# Fitting a nanobody to the helices of a putative transcription regulator

The surface this nanobody covers is mostly helical, with a little loop at its edges, and mixes hydrophobic side chains with charged ones. It belongs to a putative transcription regulator with a helix-turn-helix domain from Oscillatoriophycideae, and the sequence here may be just one domain.

Target: MMSGLKTPSNYYLELVTSFPPRPITNEEELIANQNRINFILDKGLLNEDEKDYLRVFGMLVYEYEEKHKPMPKLEGVDLLKAVMEE

Starting nanobody: QVQLQESGGGLVQAGGSLRLSCAASEHTGIIKAVGWFRQAPGKEREFVAAINWRSGSTYYADSVKGRFTISRDNAKRTQYLQMSSLKPEDTAVYYCAAILFVYNIRREELYLYWGQGTQVTVSS

All structures are models, and every gain, loss or tie in binding comes from computation rather than measurement. Numbering runs sequentially along each chain, without an antibody scheme. Each mutant is built on and compared with the reference, the best design so far. That is initially the starting nanobody, which has no reliable placement on the target.

## R54K + Y59Q + Y103L

This mutant is computed to be unfavorable. It changes two CDR2 residues and one in CDR3, but neither it nor the reference docks convincingly, so contacts cannot explain the difference.

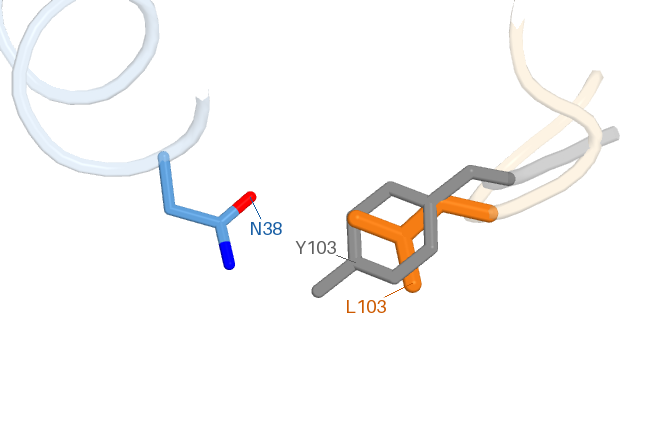
Y103L near target N38, with the old binder laid onto the new pose (old side chain gray, new one orange, target residues blue). The close-ups each come from a single predicted structure, whose polar contacts are dashed; a bond that most other predictions lack is treated as absent in the text.

## Y103R

Y103R alone is expected to enhance affinity. A credible complex appears, in which the CDR3 arginine hydrogen-bonds to target N38, rests against L41 and forms a salt bridge with D42. Arginine seems well suited here, with a greasy stem for the leucine and a positive tip for the acid. This mutant becomes the reference.

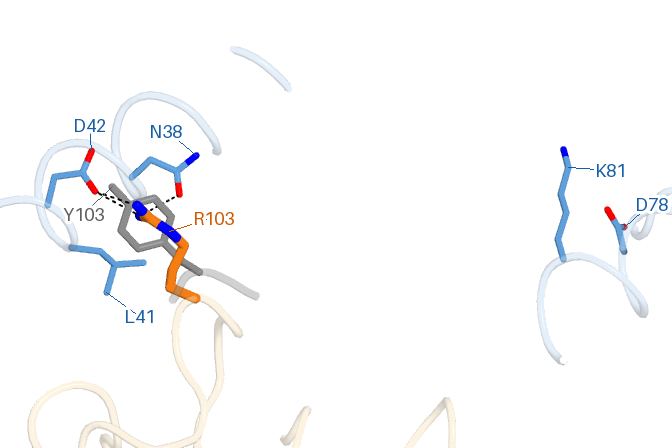
Y103R with target N38, L41 and D42.

## I30P + R54K + V102L

Predicted affinity is higher with these replacements, and all are carried forward. The pose shifts, and in CDR1, P30 keeps the isoleucine's contacts with target M59 and Y62 while adding G58. Binder R54 sat near the like charge of target K69, whereas K54 makes no lasting contact; position 102 makes none before or after. A snugger CDR1 and less repulsion are both plausible causes.

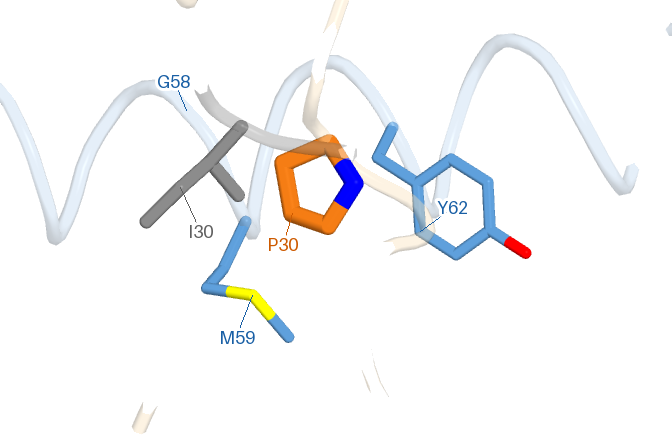
I30P beside target G58, M59 and Y62.

## T28P + S55D + I105L

These replacements leave predicted affinity about the same. Binder positions 28 and 55 stay clear of the target. L105 in CDR3 gains a hydrophobic contact with target V83, but the set brings no net benefit and is dropped.

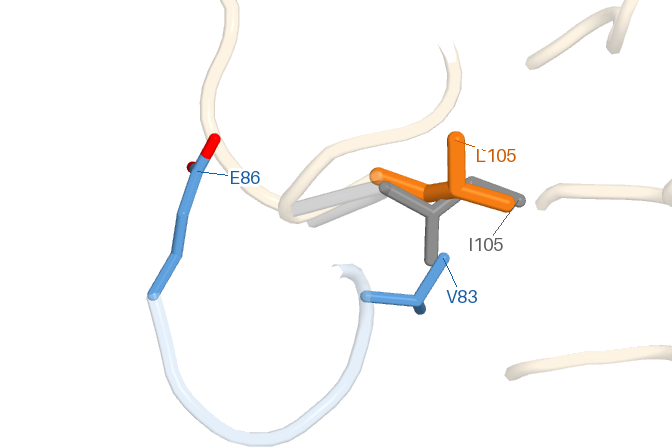
I105L with target V83 and E86.

## L102H

L102H is computed to be roughly neutral. The histidine leans on E75 in a target loop, where leucine had no stable partner. The extra contact apparently adds little, and leucine stays.

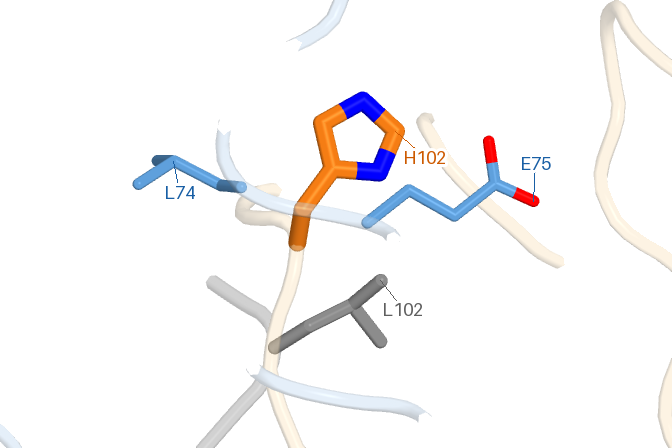
L102H next to target L74 and E75.

## K54N + L112V + Y113Q

The modelled interaction gets much weaker with this trio. In CDR3, L112 lies against target K51, L54 and R55, and its backbone hydrogen-bonds to R55. The shorter valine keeps only the R55 interactions, while Q113 merely grazes the arginine that the tyrosine rested on. Binder position 54 remains unengaged, and E109 picks up target L45. Thinner packing at 112 and 113 is the likely cost.

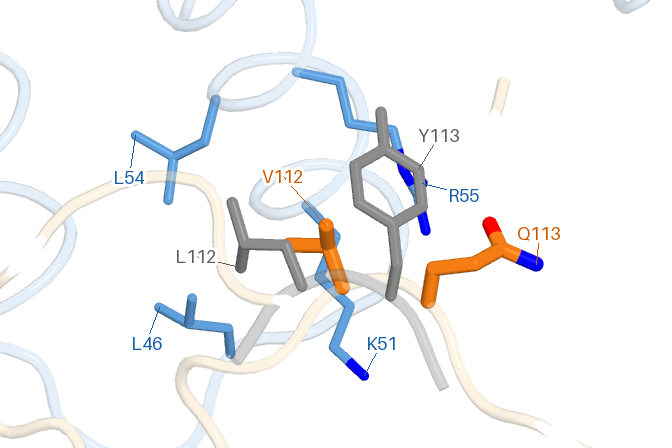
L112V and Y113Q with target K51, L54 and R55.

## G29S + R103W + L112A

This combination is expected to reduce affinity sharply, and the nanobody no longer docks reliably. Tryptophan cannot supply R103's salt bridge to target D42, and alanine lacks L112's reach. Serine also adds a side chain where G29 skimmed target Y62. Any of these could contribute.

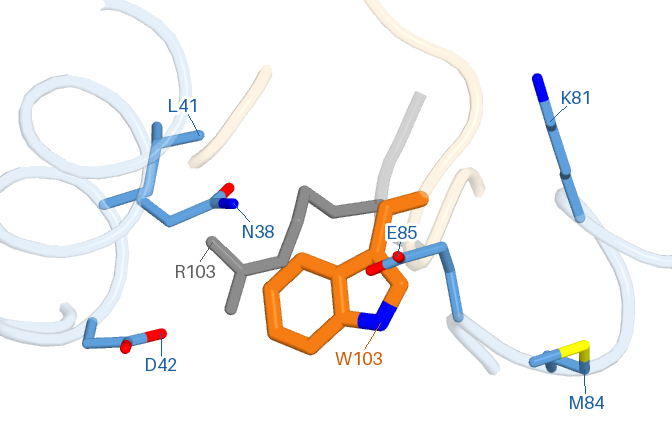
R103W near target N38, L41 and D42, with the mutant laid onto the earlier design's pose.

## L110Q

With L110Q, predicted affinity is essentially unchanged. Both side chains only brush target L41, suggesting that this CDR3 position need not be hydrophobic. A shift in pose brings binder R103 against N38 and E109 against G44 and L45, while P30 loses G58 and L112 loses its packing against R55. The reference stays.

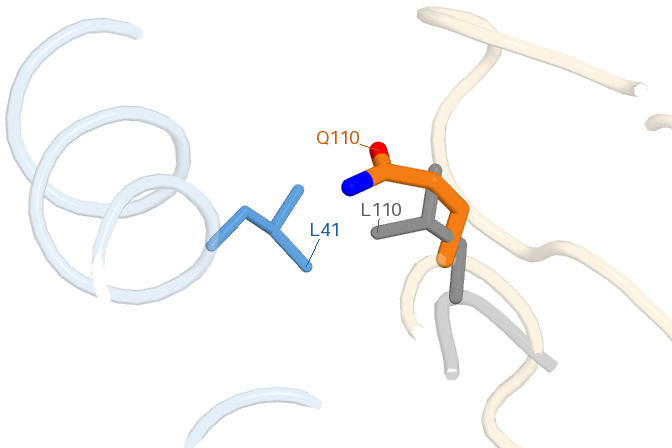
L110Q beside target L41.

## F101H

F101H is computed to be strongly unfavorable, leaving no trustworthy pose. The CDR3 phenylalanine nestles among target I37, L41, L54, F57 and G58. Histidine is smaller and more polar, so it is probably a poor match for this hydrophobic patch. As the only replacement, it accounts for the loss.

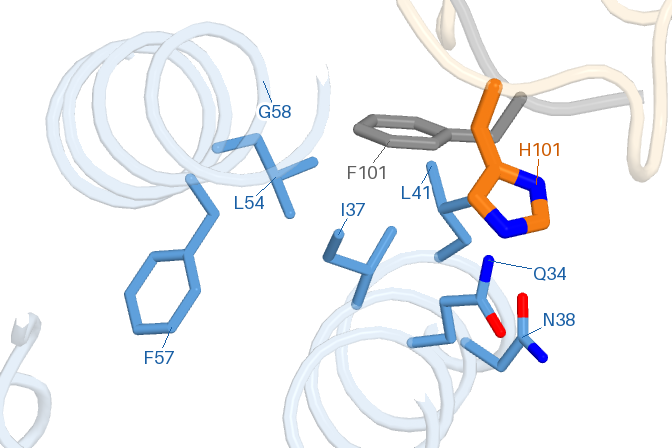
F101H among target I37, L41, L54, F57 and G58.

## P30L + S55K + E109L

Predicted affinity is far lower for this mutant, which also fails to settle on the target. It gives up the proline that met target G58, M59 and Y62, and the CDR3 glutamate that skirted the G44–L46 loop. Binder S55 had no regular partner. Without a dependable model, the cause remains open.

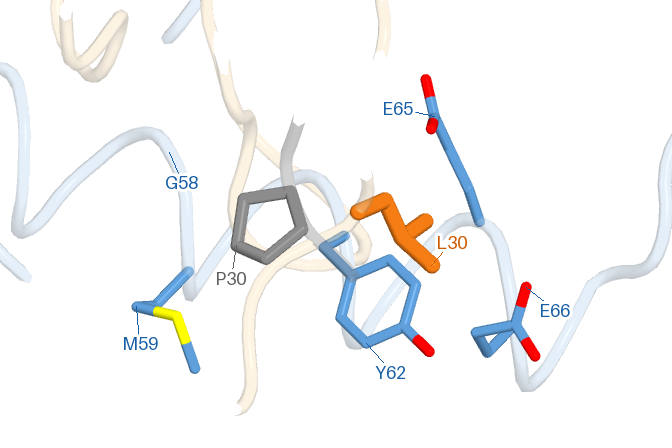
P30L near target G58, M59 and Y62, with the mutant laid onto the earlier design's pose.

## R103Y

Restoring tyrosine with R103Y makes the modelled interaction weaker. The ring still lies against target L41 and hydrogen-bonds to D42, but the salt bridge and the bond to N38 are gone, and binder P30 loses G58. Together with Y103R, this suggests that a charged partner serves D42 better than a neutral one.

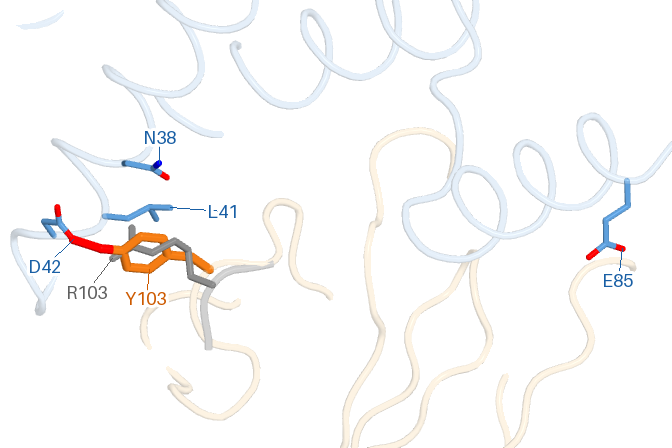
R103Y with target N38, L41 and D42.

## P30A + L110M + L112V

These replacements are expected to reduce affinity substantially. A30 no longer reaches target Y62, and V112 keeps K51 and R55 but loses L54. Binder M110 settles against L41 and E109 against L45, without compensating. Both mutants carrying L112V lose target L54 and fare badly, although neither tests it alone.

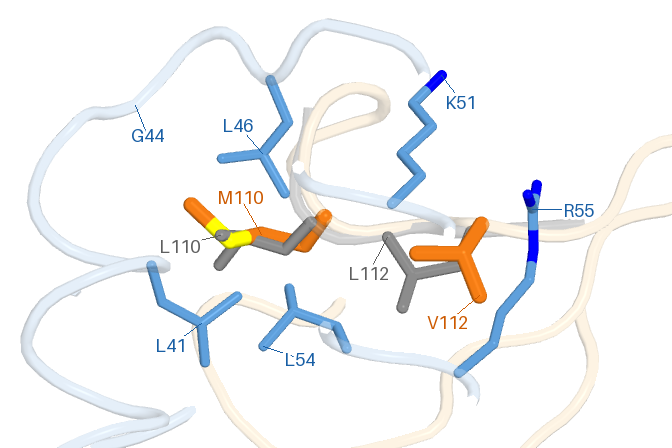
L112V and L110M with target L41, K51, L54 and R55.

## I99M + I105L + L110Q

This CDR3 set is computed to be favorable and becomes the reference. The contacts do little to explain why: none of the new side chains holds on to the target, the faint touch between position 110 and L41 disappears, and binder E109 now rests against G44. I105L and L110Q appeared earlier in neutral mutants, but I99M is never tested alone, so the credit stays with the combination.

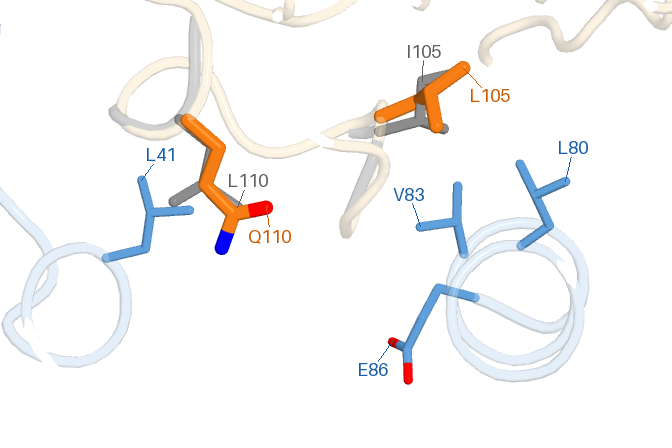
I105L and L110Q with target L41, L80 and V83.

## L100F + L102N + E109Q

The modelled interaction gets far weaker with these replacements. Binder L100 sits against target R55, whereas the bulkier phenylalanine only grazes R55 and G58. N102 loses leucine's light contact with E75 and L79, and Q109 keeps G44 but sheds the negative charge. A poorer fit at 100, next to F101, may be part of the explanation.

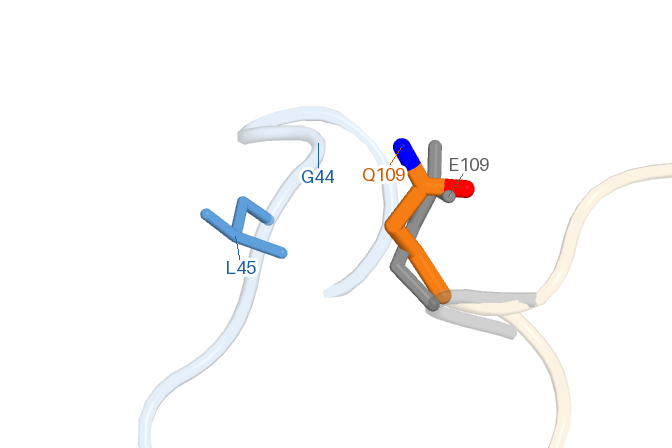
E109Q near target G44 and L45, with the old binder laid onto the new pose.

## Y59F + L100I + L102F

Predicted affinity is lower for this mutant. Binder F59 gains target L80, and F102 presses against L79. However, I100 trades leucine's firm contact with R55 for glancing ones with L54, R55 and G58. As with L100F, looser packing at 100 accompanies a loss, hinting that leucine's shape matters.

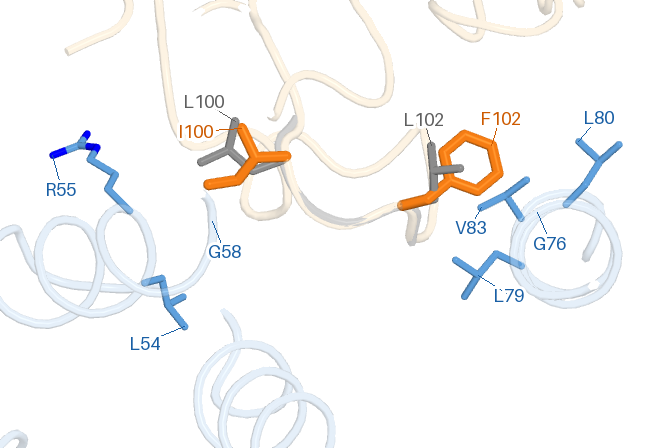
L102F and L100I with target L54, R55, G58 and L79.

## G29I + L105W + Y113P

This trio is computed to be highly unfavorable, and no convincing complex forms. Isoleucine adds bulk near target Y62, tryptophan enlarges a residue that had no lasting contact, and proline removes the ring that lay on target R55. G29I and Y113P also restrict the backbone, so altered loop shapes are a possible cause.

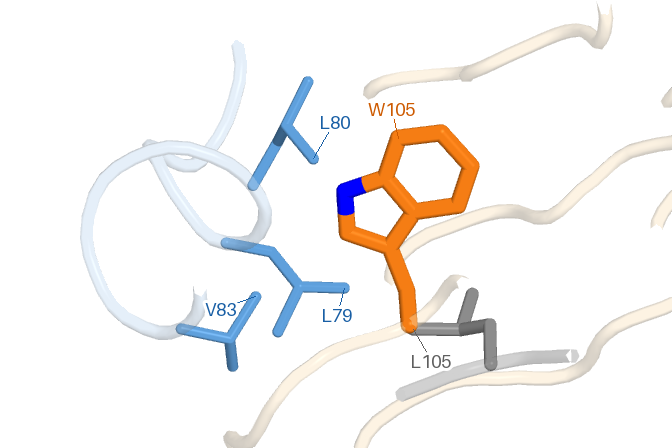
L105W with target L79, L80 and V83.

## L102Y + R106Y + Y113Q

These CDR3 replacements are expected to reduce affinity, though the contacts change only modestly. Y102 still brushes target E75 but loses L79, and Y106 gives up arginine's slight touch on V83. Q113 stays against target R55, perhaps less effectively than a broad aromatic ring.

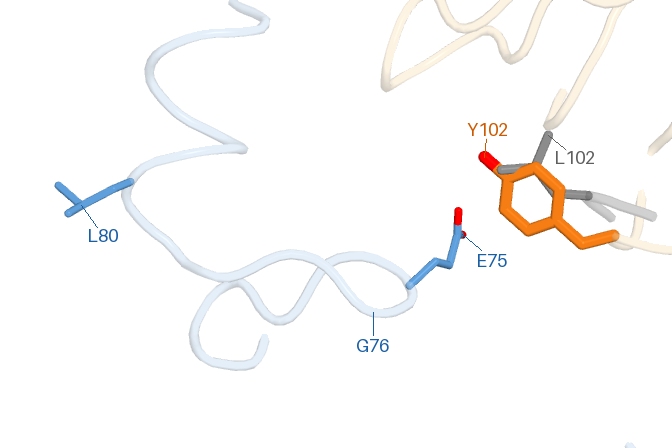
L102Y near target E75, G76 and L80.

## F101H + N104F + Y113N

Predicted affinity is much lower with this set, and the pose shifts. H101 retains target I37, L54 and F57 and hydrogen-bonds to the L54 backbone, but loses L41 and G58. N113 swaps packing against R55 for a hydrogen bond.

New contacts form near the target's C-terminus: binder F104 meets K81 and E85, N52 hydrogen-bonds to D78, Y59 touches A82, and K65 forms a salt bridge with E86. They do not offset the loss, consistent with the cost of F101H alone.

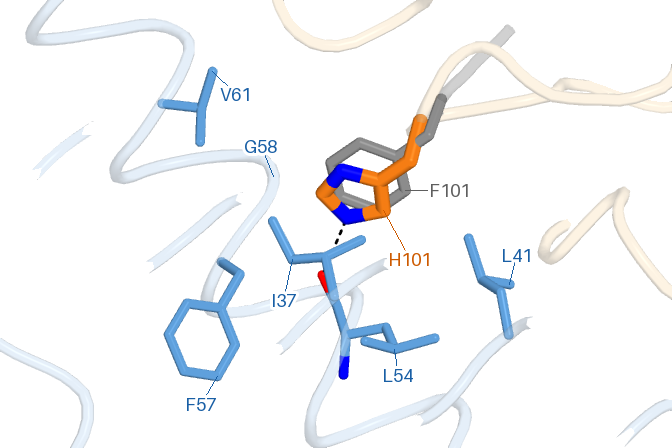
F101H with target I37, L41, L54, F57 and G58.

## What this target wants

The best design carries I30P + R54K + I99M + V102L + Y103R + I105L + L110Q. Its predicted affinity is far higher than the start's, and its modelled interface is moderately confident.

Final nanobody: QVQLQESGGGLVQAGGSLRLSCAASEHTGPIKAVGWFRQAPGKEREFVAAINWKSGSTYYADSVKGRFTISRDNAKRTQYLQMSSLKPEDTAVYYCAAMLFLRNLRREEQYLYWGQGTQVTVSS

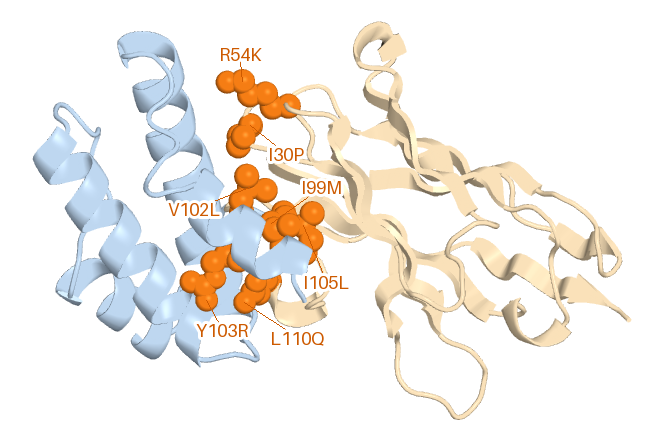
The whole final complex, with the target pale blue, the binder pale orange and side chains that differ from the start as orange spheres.

The predictions favor an interface led by CDR3. The clearest preferences, each backed by a lone replacement, are phenylalanine at 101 for the patch of target I37, L41, L54, F57 and G58, and arginine at 103 for N38, L41 and D42.

Evidence from combined replacements favors leucine at 112, long enough to reach target K51 and L54 while its backbone binds R55, with binder L100 and Y113 also against that arginine. In CDR1, it favors a compact proline at 30 over target G58, M59 and Y62. Binder K32 adds a salt bridge to target E65, though it is never varied.

The models argue against histidine at 101 and losing the charge at 103 and, less directly, against shortening 112, reshaping 100 or replacing the ring at 113. Positions 102 and 110 tolerate some polar side chains, but extra peripheral contacts do not appear to make up for a disturbed core.